Interviewer: The target is the high-potential iron-sulfur protein from Oceanospirillum: MDNNRRRVLLWTCTLPLIPFTSQWVYAAFPILSERSHEARLRSYRSNAYKGVKHPDYRQGQICHGCKLFNRIDFGCPVFPRSSVNPQGWCDRWQAR

The starting minibinder is: SEEREFLRELKRRLEDIAQRLNDIMDEVKERGGDSAVATAIVARIMNIMKPLWAIIDFIEEQLQ

This is the structural model for those sequences.
């Protein structure tokens, strides 16, 4: 019984040339904070259906339906180093 | 057709799950603020949102 566990450990020990084990949380840009300067500048809200009080907001406008939204990584060029909430909104929203 | 109506219902149910996950993220941020644990939970939930929206997108493509 211990031989199987020891063989697994020996395999990991015989690969010391991998200096860094990737801890697999799906790596993405940091989630955009509503409190950040960039978010406030664009009136970003992370949850549009709790209500957006902006004169340009129309119900149903969310990042997922925005022309600029990347559906693979939740990126947006308006916030180039952040991930945005697909149910959020900002004042640069454009229909697809 | 009955198949298309089933797909519309499935899409609605998955969209409801996405809304519930978003509500959970909001509550975690509300109660936990900027703590390391709260931030980690929010990031993990956001990572679940990606495959969920991919399923919703696939269903929508079938309905076009």
């Amino acid at each position: 019984m211990d031989n199987n566990r020891r063989r697994v450990l020996l395999w990991t020990c015989t690969l010391p040339l991998i200096p860094f084990t990737s801890q697999w949380v799906y790596a993405a840009f940091p989630i955009l904070s509503e409190r950040s300067h960039e978010a406030r500048l664009r009136s970003y809200r992370s949850n549009a259906y709790k209500g957006v009080k902006h004169p340009d907001y129309r119900q149903g406008q969310i990042c997922h339906g925005c022309k600029l939204f990347n559906r693979i990584d939740f990126g947006c060029p308006v916030f180039p180093r952040s991930s945005v909430n697909p149910q959020g909104w900002c004042d640069r929203w454009q229909a697809r | 057709s009955e198949e298309r109506e089933f797909l519309r219902e499935l899409k609605r149910r998955l969209e409801d799950i996405a809304q519930r996950l978003n509500d959970i993220m909001d509550e975690v941020k509300e109660r936990g603020g900027d703590s390391a644990v709260a931030t980690a939970i929010v990031a993990r939930i956001m990572n679940i949102m990606k495959p969920l929206w991919a399923i919703i997108d696939f269903i929508e493509e079938q309905l076009q």

Designer: All structures and effects here are computed predictions, with no laboratory measurement behind them.

Interviewer: The first mutant is Asn22Leu/Asp34Gln. In the binder's first helix, Asn22 hydrogen-bonds to target Asn85 and Gln87, while its loop residue Asp34 forms a salt bridge with target Arg35. Does this weaken or strengthen the association?

Designer: It weakens it greatly in the prediction. Leu22 rests against target Asn47 and Gln87 but cannot make the hydrogen bonds, and Gln34 loses the salt bridge. Either loss could matter.

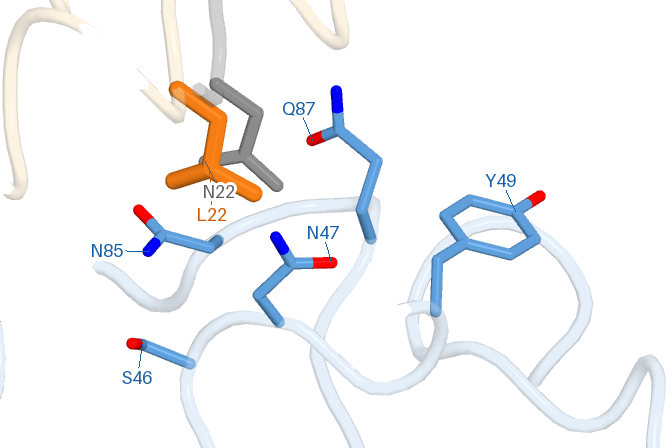
Asn22Leu near target Asn47, Asn85 and Gln87, with the old side chain gray, the new one orange and target residues blue. In every panel, a dashed line is a polar contact in that particular model; some don't hold up in repeat predictions, and the text doesn't count them.

Interviewer: Binder Asp23 only grazes target Asn47 and Lys50. Does Asp23Phe/Asp34Asn leave binding intact?

Designer: Yes, predicted binding is essentially untouched. Phe23 lies against target Tyr49 and Lys50, while Asn34 gives up the salt bridge. That bridge may be dispensable, or the new packing may offset its loss.

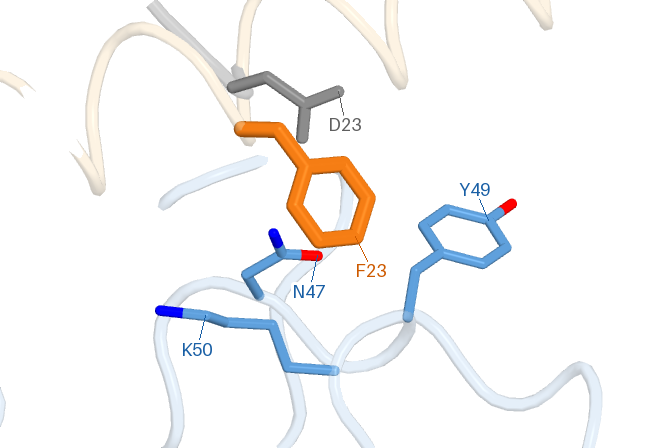
Asp23Phe with target Asn47, Tyr49 and Lys50.

Interviewer: Binder Gln19 leans on target Tyr49, and Ala43, in the second helix, brushes target Ile31. Does Gln19Gly/Ala43Ile undermine what the starting design does well?

Designer: Yes, the model says it does. Gly19 loses the tyrosine contact, and Ile43 adds no real packing. Glycine also tends to destabilize helices, though the two mutations aren't separated here.

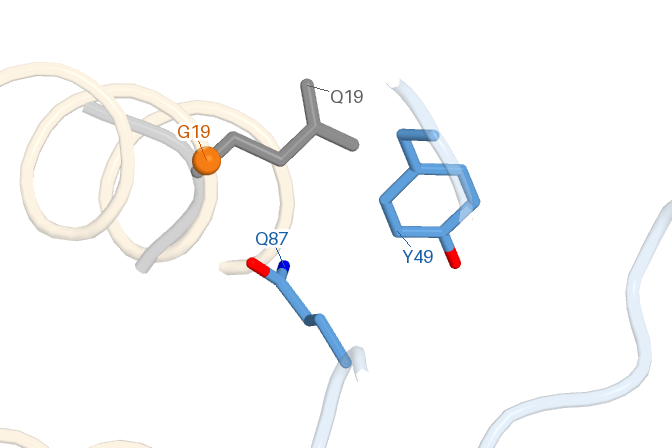
Gln19Gly with target Tyr49 and Gln87.

Interviewer: Trp53, in the binder's second helix, sits against target His64, Pro86 and Gln87. Does Trp53Phe hold on as well as before?

Designer: Yes, even better by prediction, and it becomes the running best. Phe53 keeps those partners and adds target Phe74. The backbone at binder Glu15 and Gln19 now hydrogen-bonds to target Gln87, and binder Met49 reaches target Pro86. The smaller ring probably lets both helices settle more snugly.

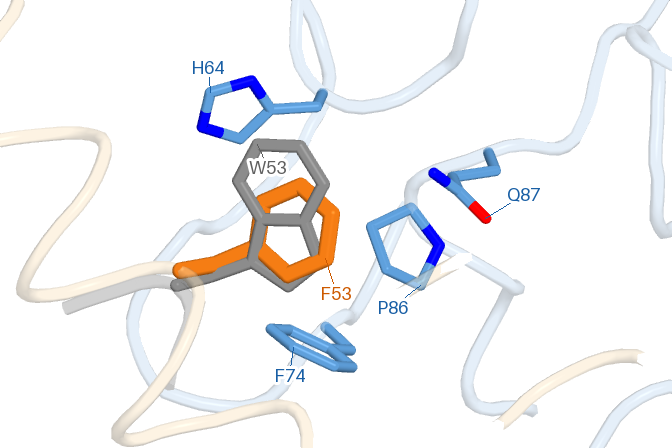
Trp53Phe with target His64, Phe74, Pro86 and Gln87.

Interviewer: Phe53Asp replaces that ring, with its four target partners, by a short acid. Weaker or stronger?

Designer: Weaker, as modelled. Asp53 hydrogen-bonds to target His64 and still meets Phe74, but it loses Pro86 and Gln87, and both backbone bonds to Gln87 vanish. New polar contacts nearby apparently cannot replace the ring's nonpolar surface.

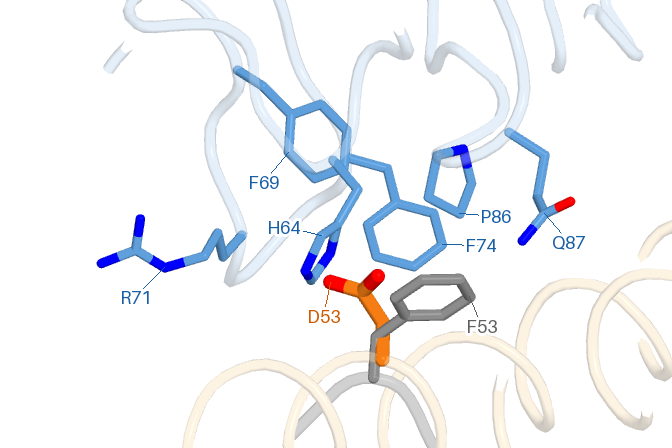
Phe53Asp with target His64, Phe74, Pro86 and Gln87.

Interviewer: Arg20Ile/Phe53Tyr adds a hydroxyl to the same ring and changes binder Arg20, which has no lasting partner on the target. Is binding left intact?

Designer: No, predicted binding is impaired. Ile20 also stays clear of the target. Tyr53 hydrogen-bonds to target Gln87, but that residue's two bonds to the binder backbone disappear, along with a salt bridge from binder Asp23 to target Lys50. The hydroxyl may compete for Gln87, although Arg20Ile could contribute.

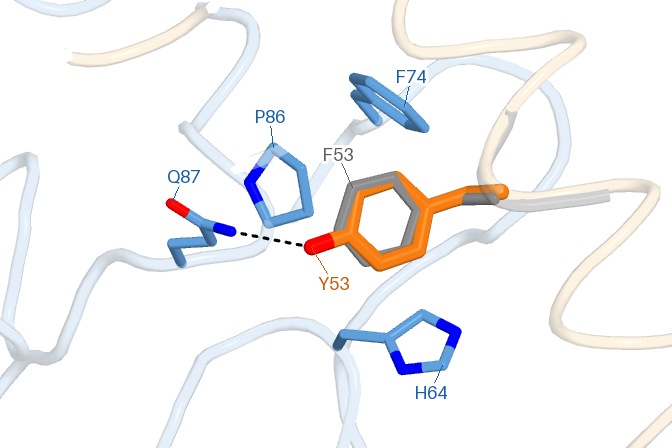
Phe53Tyr with target His64, Phe74, Pro86 and Gln87.

Interviewer: The binder's own Asn47, in the second helix, makes no consistent contact with the target. Does Asn47Gln undermine the running best?

Designer: No, it keeps pace in the prediction, without displacing it. The longer amide just reaches target Ala28, probably too lightly to matter.

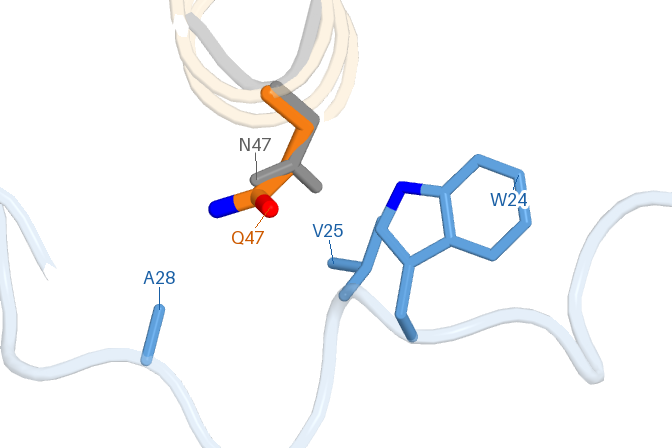
Asn47Gln with target Trp24, Val25 and Ala28, the old binder laid onto the new pose.

Interviewer: Binder Ala43 only skims target Ile31. Does Ala43Val hold on as well?

Designer: Just as well, the model suggests. Valine also only skims Ile31, so the extra carbons seem to buy nothing.

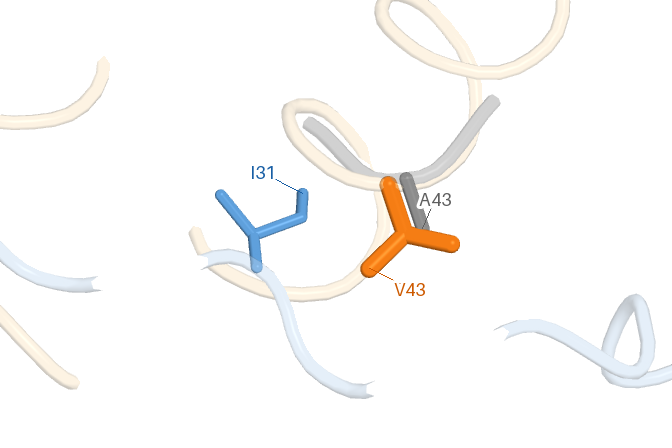
Ala43Val beside target Ile31.

Interviewer: In the binder, Lys50 lies along target Phe74, and Phe53 meets target His64, Phe74, Pro86 and Gln87. Does Lys50Tyr/Phe53Leu weaken or strengthen the association?

Designer: It sharply weakens the predicted association, and the binder can't be placed reliably, so there are no new contacts to read. Adding one ring and removing another may spoil the fit around Phe74.

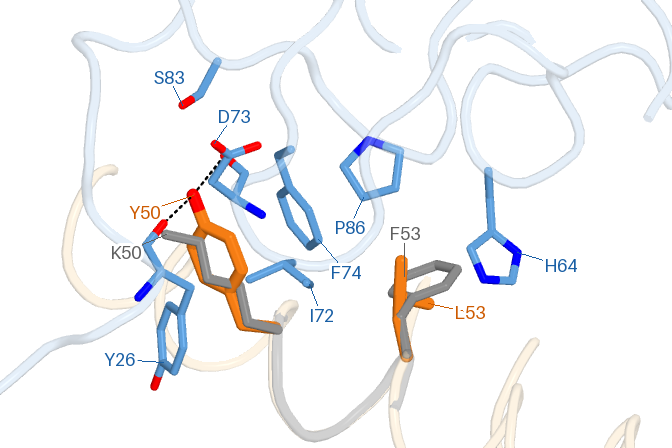
Lys50Tyr/Phe53Leu with target His64, Asp73, Phe74 and Pro86.

Interviewer: Binder Asn22 now hydrogen-bonds to target Asn47, Asn85 and Gln87, and binder Met49 covers target Phe74 and Pro86. Does Asn22Pro/Met49Leu leave binding intact?

Designer: No, predicted binding is severely impaired, and the binder's position is again uncertain. Proline cannot make those bonds and tends to break helices, but a cost from the branched leucine can't be excluded.

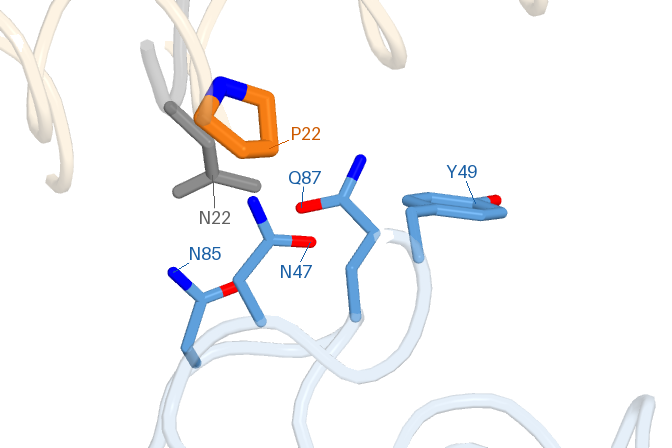
Asn22Pro with target Asn47, Tyr49, Asn85 and Gln87.

Interviewer: Asn47Gln/Met49Lys changes the binder's unengaged Asn47 and that same methionine over target Phe74 and Pro86. Does it undermine the running best?

Designer: No, it is predicted to build on it, and both mutations are carried forward. Lys49 keeps the packing through its carbon chain and adds a hydrogen bond to target Asn85. Binder Gln19 loses its backbone bond to target Gln87, but now rests against it and bonds to target Asn47. Gln47 only grazes target Ala28 and was neutral alone, so lysine likely supplies the gain.

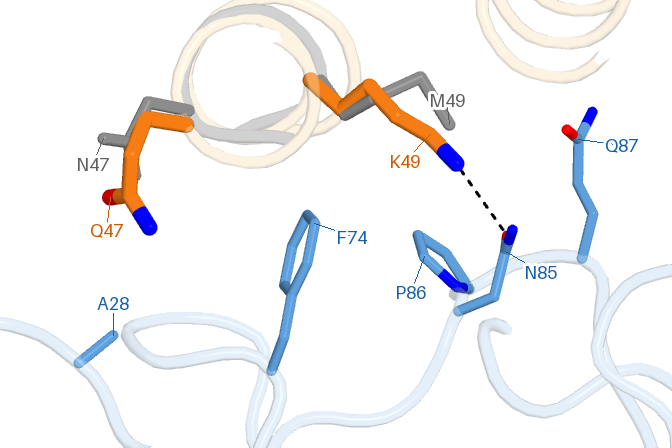
Asn47Gln/Met49Lys with target Ala28, Phe74, Asn85 and Pro86.

Interviewer: Binder Val42 brushes target Ile31, and binder Lys50 runs along target Asp73 and Phe74. Does Val42Gln/Lys50Phe hold on as well?

Designer: No, it is expected to hold less well. Both new residues keep the old partners, but binder Lys49 slips off target Pro86. A flexible, positive chain may suit the acidic Asp73 better than a ring does, though Gln42 could share responsibility.

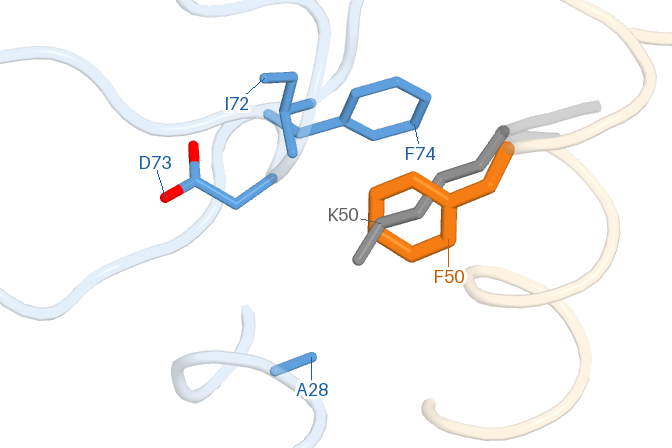
Lys50Phe with target Ile72, Asp73 and Phe74.

Interviewer: Now take Phe53Tyr alone, at the ring touching target His64, Phe74, Pro86 and Gln87. Weaker or stronger?

Designer: Weaker, by prediction. Tyr53 keeps all four partners, and both it and binder Lys49 hydrogen-bond to target Gln87. But binder Glu15 and Gln19 lose their hold on that residue. The hydroxyl alone is enough to cost something, perhaps by drawing Gln87 away from the first helix.

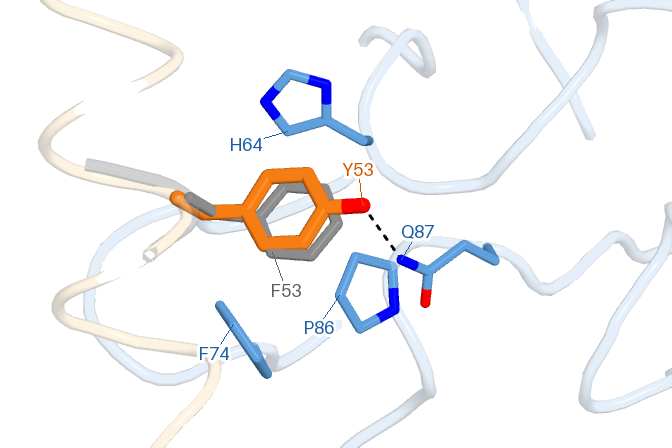
Phe53Tyr with target His64, Phe74, Pro86 and Gln87.

Interviewer: Ala18Val/Phe53Lys changes that ring again, along with binder Ala18, which lies just within reach of target Gln87. Is binding left intact?

Designer: No, predicted binding falls steeply, and no dependable arrangement emerges. Lysine would put a charge where a flat, nonpolar ring fits, and valine might crowd Gln87. Their effects can't be separated.

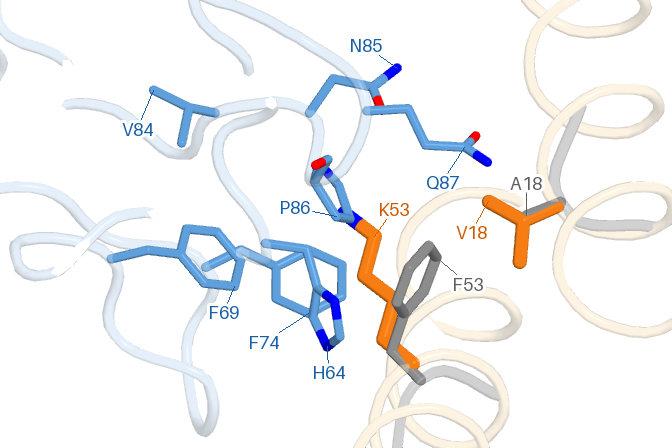
Ala18Val/Phe53Lys with target His64, Phe74, Pro86 and Gln87, the mutant laid onto the earlier design's pose.

Interviewer: Binder Glu15 bonds through its backbone to target Gln87, and binder Lys49 lies over target Phe74 and Pro86 while bonding to Asn85. Does Glu15Asp/Lys49Glu undermine the running best?

Designer: Yes, badly, in the model. Glu49 keeps the packing but loses the Asn85 bond, and Asp15 only grazes Gln87. Binder Phe53 also leaves target Phe74. Reversing the charge and shortening residue 15 could each loosen the interface.

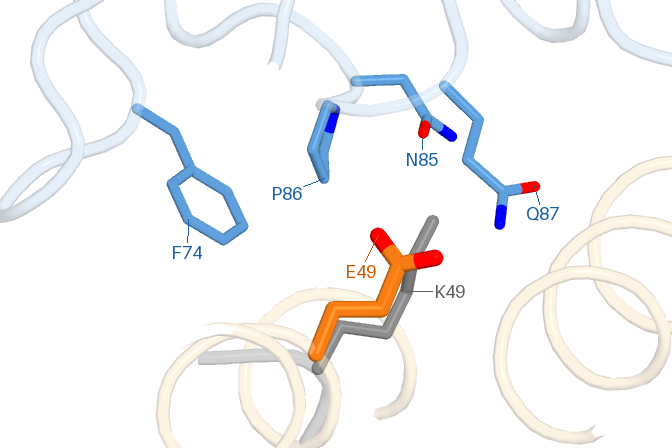
Lys49Glu with target Phe74, Asn85, Pro86 and Gln87.

Interviewer: Back to binder Ala43 and its faint contact with target Ile31. Does Ala43Gln hold on as well?

Designer: Yes, just as well in the prediction. Glutamine is long enough to settle against Ile31, yet brings no gain, so this contact is probably peripheral.

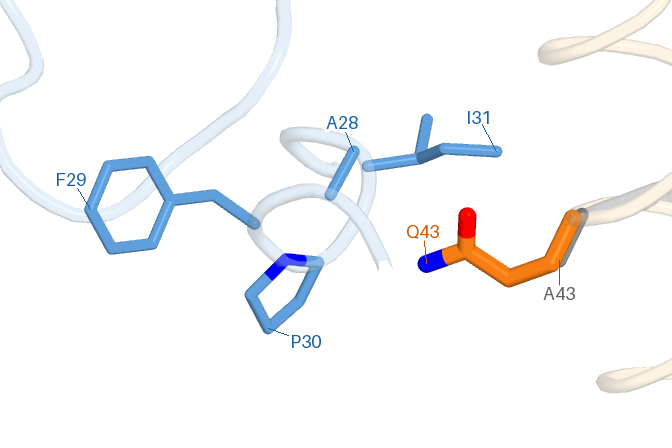
Ala43Gln with target Ala28, Phe29, Pro30 and Ile31.

Interviewer: Ala43Val/Glu60Phe changes that alanine and also binder Glu60, which brushes target His64 from late in the second helix. Weaker or stronger?

Designer: Much weaker, as computed. Val43 still skims target Ile31, Phe60 finds no stable partner, and binder Glu15 loses its backbone bond to target Gln87. Ala43Val was neutral earlier, so suspicion falls on Glu60Phe, though the contacts don't explain so large a drop.

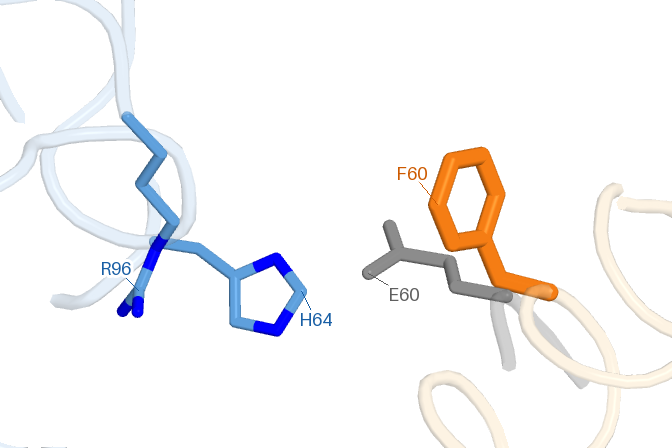
Glu60Phe with target His64 and Arg96.

Interviewer: Binder Asp57 hydrogen-bonds to target His64 and forms a salt bridge with target Arg71, while Glu60 grazes His64. Does Asp57Tyr/Glu60Asp leave binding intact?

Designer: No, predicted binding suffers greatly. Tyr57 lies against both residues but makes neither polar interaction, Asp60 falls out of contact, and the Glu15 backbone bond goes too. This basic patch plausibly needs an acid opposite it.

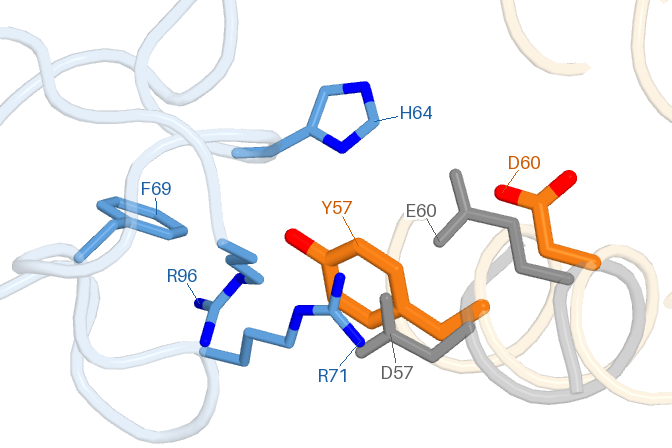
Asp57Tyr/Glu60Asp with target His64, Arg71 and Arg96.

Interviewer: Binder Val42 and Glu60 make only glancing contact with target Ile31 and His64, respectively. Does Val42Ile/Glu60Asp undermine the running best?

Designer: No, it is predicted to keep pace, and the running best stays. Both conservative replacements keep their light contacts. Since Glu60Asp is tolerated here, Asp57Tyr probably caused the previous mutant's decline.

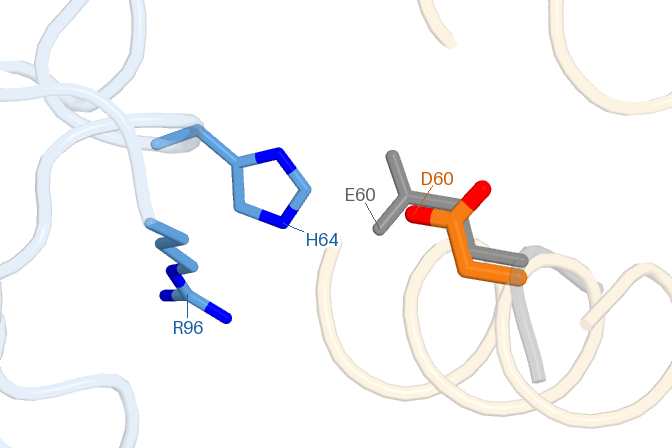
Glu60Asp with target His64 and Arg96.

Interviewer: Which design is best overall?

Designer: The one carrying Asn47Gln/Met49Lys/Trp53Phe, which has a confidently modelled interface and is predicted to bind far better than the start: SEEREFLRELKRRLEDIAQRLNDIMDEVKERGGDSAVATAIVARIMQIKKPLFAIIDFIEEQLQ

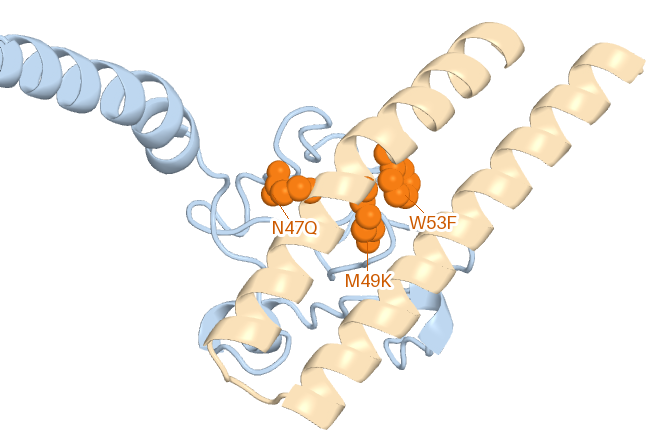
The final complex, with the target pale blue, the binder pale orange and side chains that differ from the start as orange spheres.

Interviewer: What does this target want from a binder?

Designer: The predictions favor a second helix that covers target Phe74 and Pro86. Phenylalanine suits binder position 53 better than tryptophan, tyrosine or aspartate. Lysine at 49 combines packing with a hydrogen bond to target Asn85. Around them, the favored design keeps Met46 against target Ile31, Phe74 and Asn85, Lys50 along target Asp73 and Phe74, and Asp57 facing target His64 and Arg71.

On the first helix, they favor polar contacts: Asn22 bonding to target Asn85 and Gln87, Gln19 meeting target Asn47 and Tyr49, and the Glu15 backbone bonding to target Gln87. Binder positions 43 and 47 tolerate the single changes tried, without benefit.

They argue against a charge or hydroxyl at binder position 53. Less certainly, since these came in paired mutations, they also discourage glycine at 19, leucine or proline at 22, an acid at 49, and aromatic rings at 50, 57 or 60.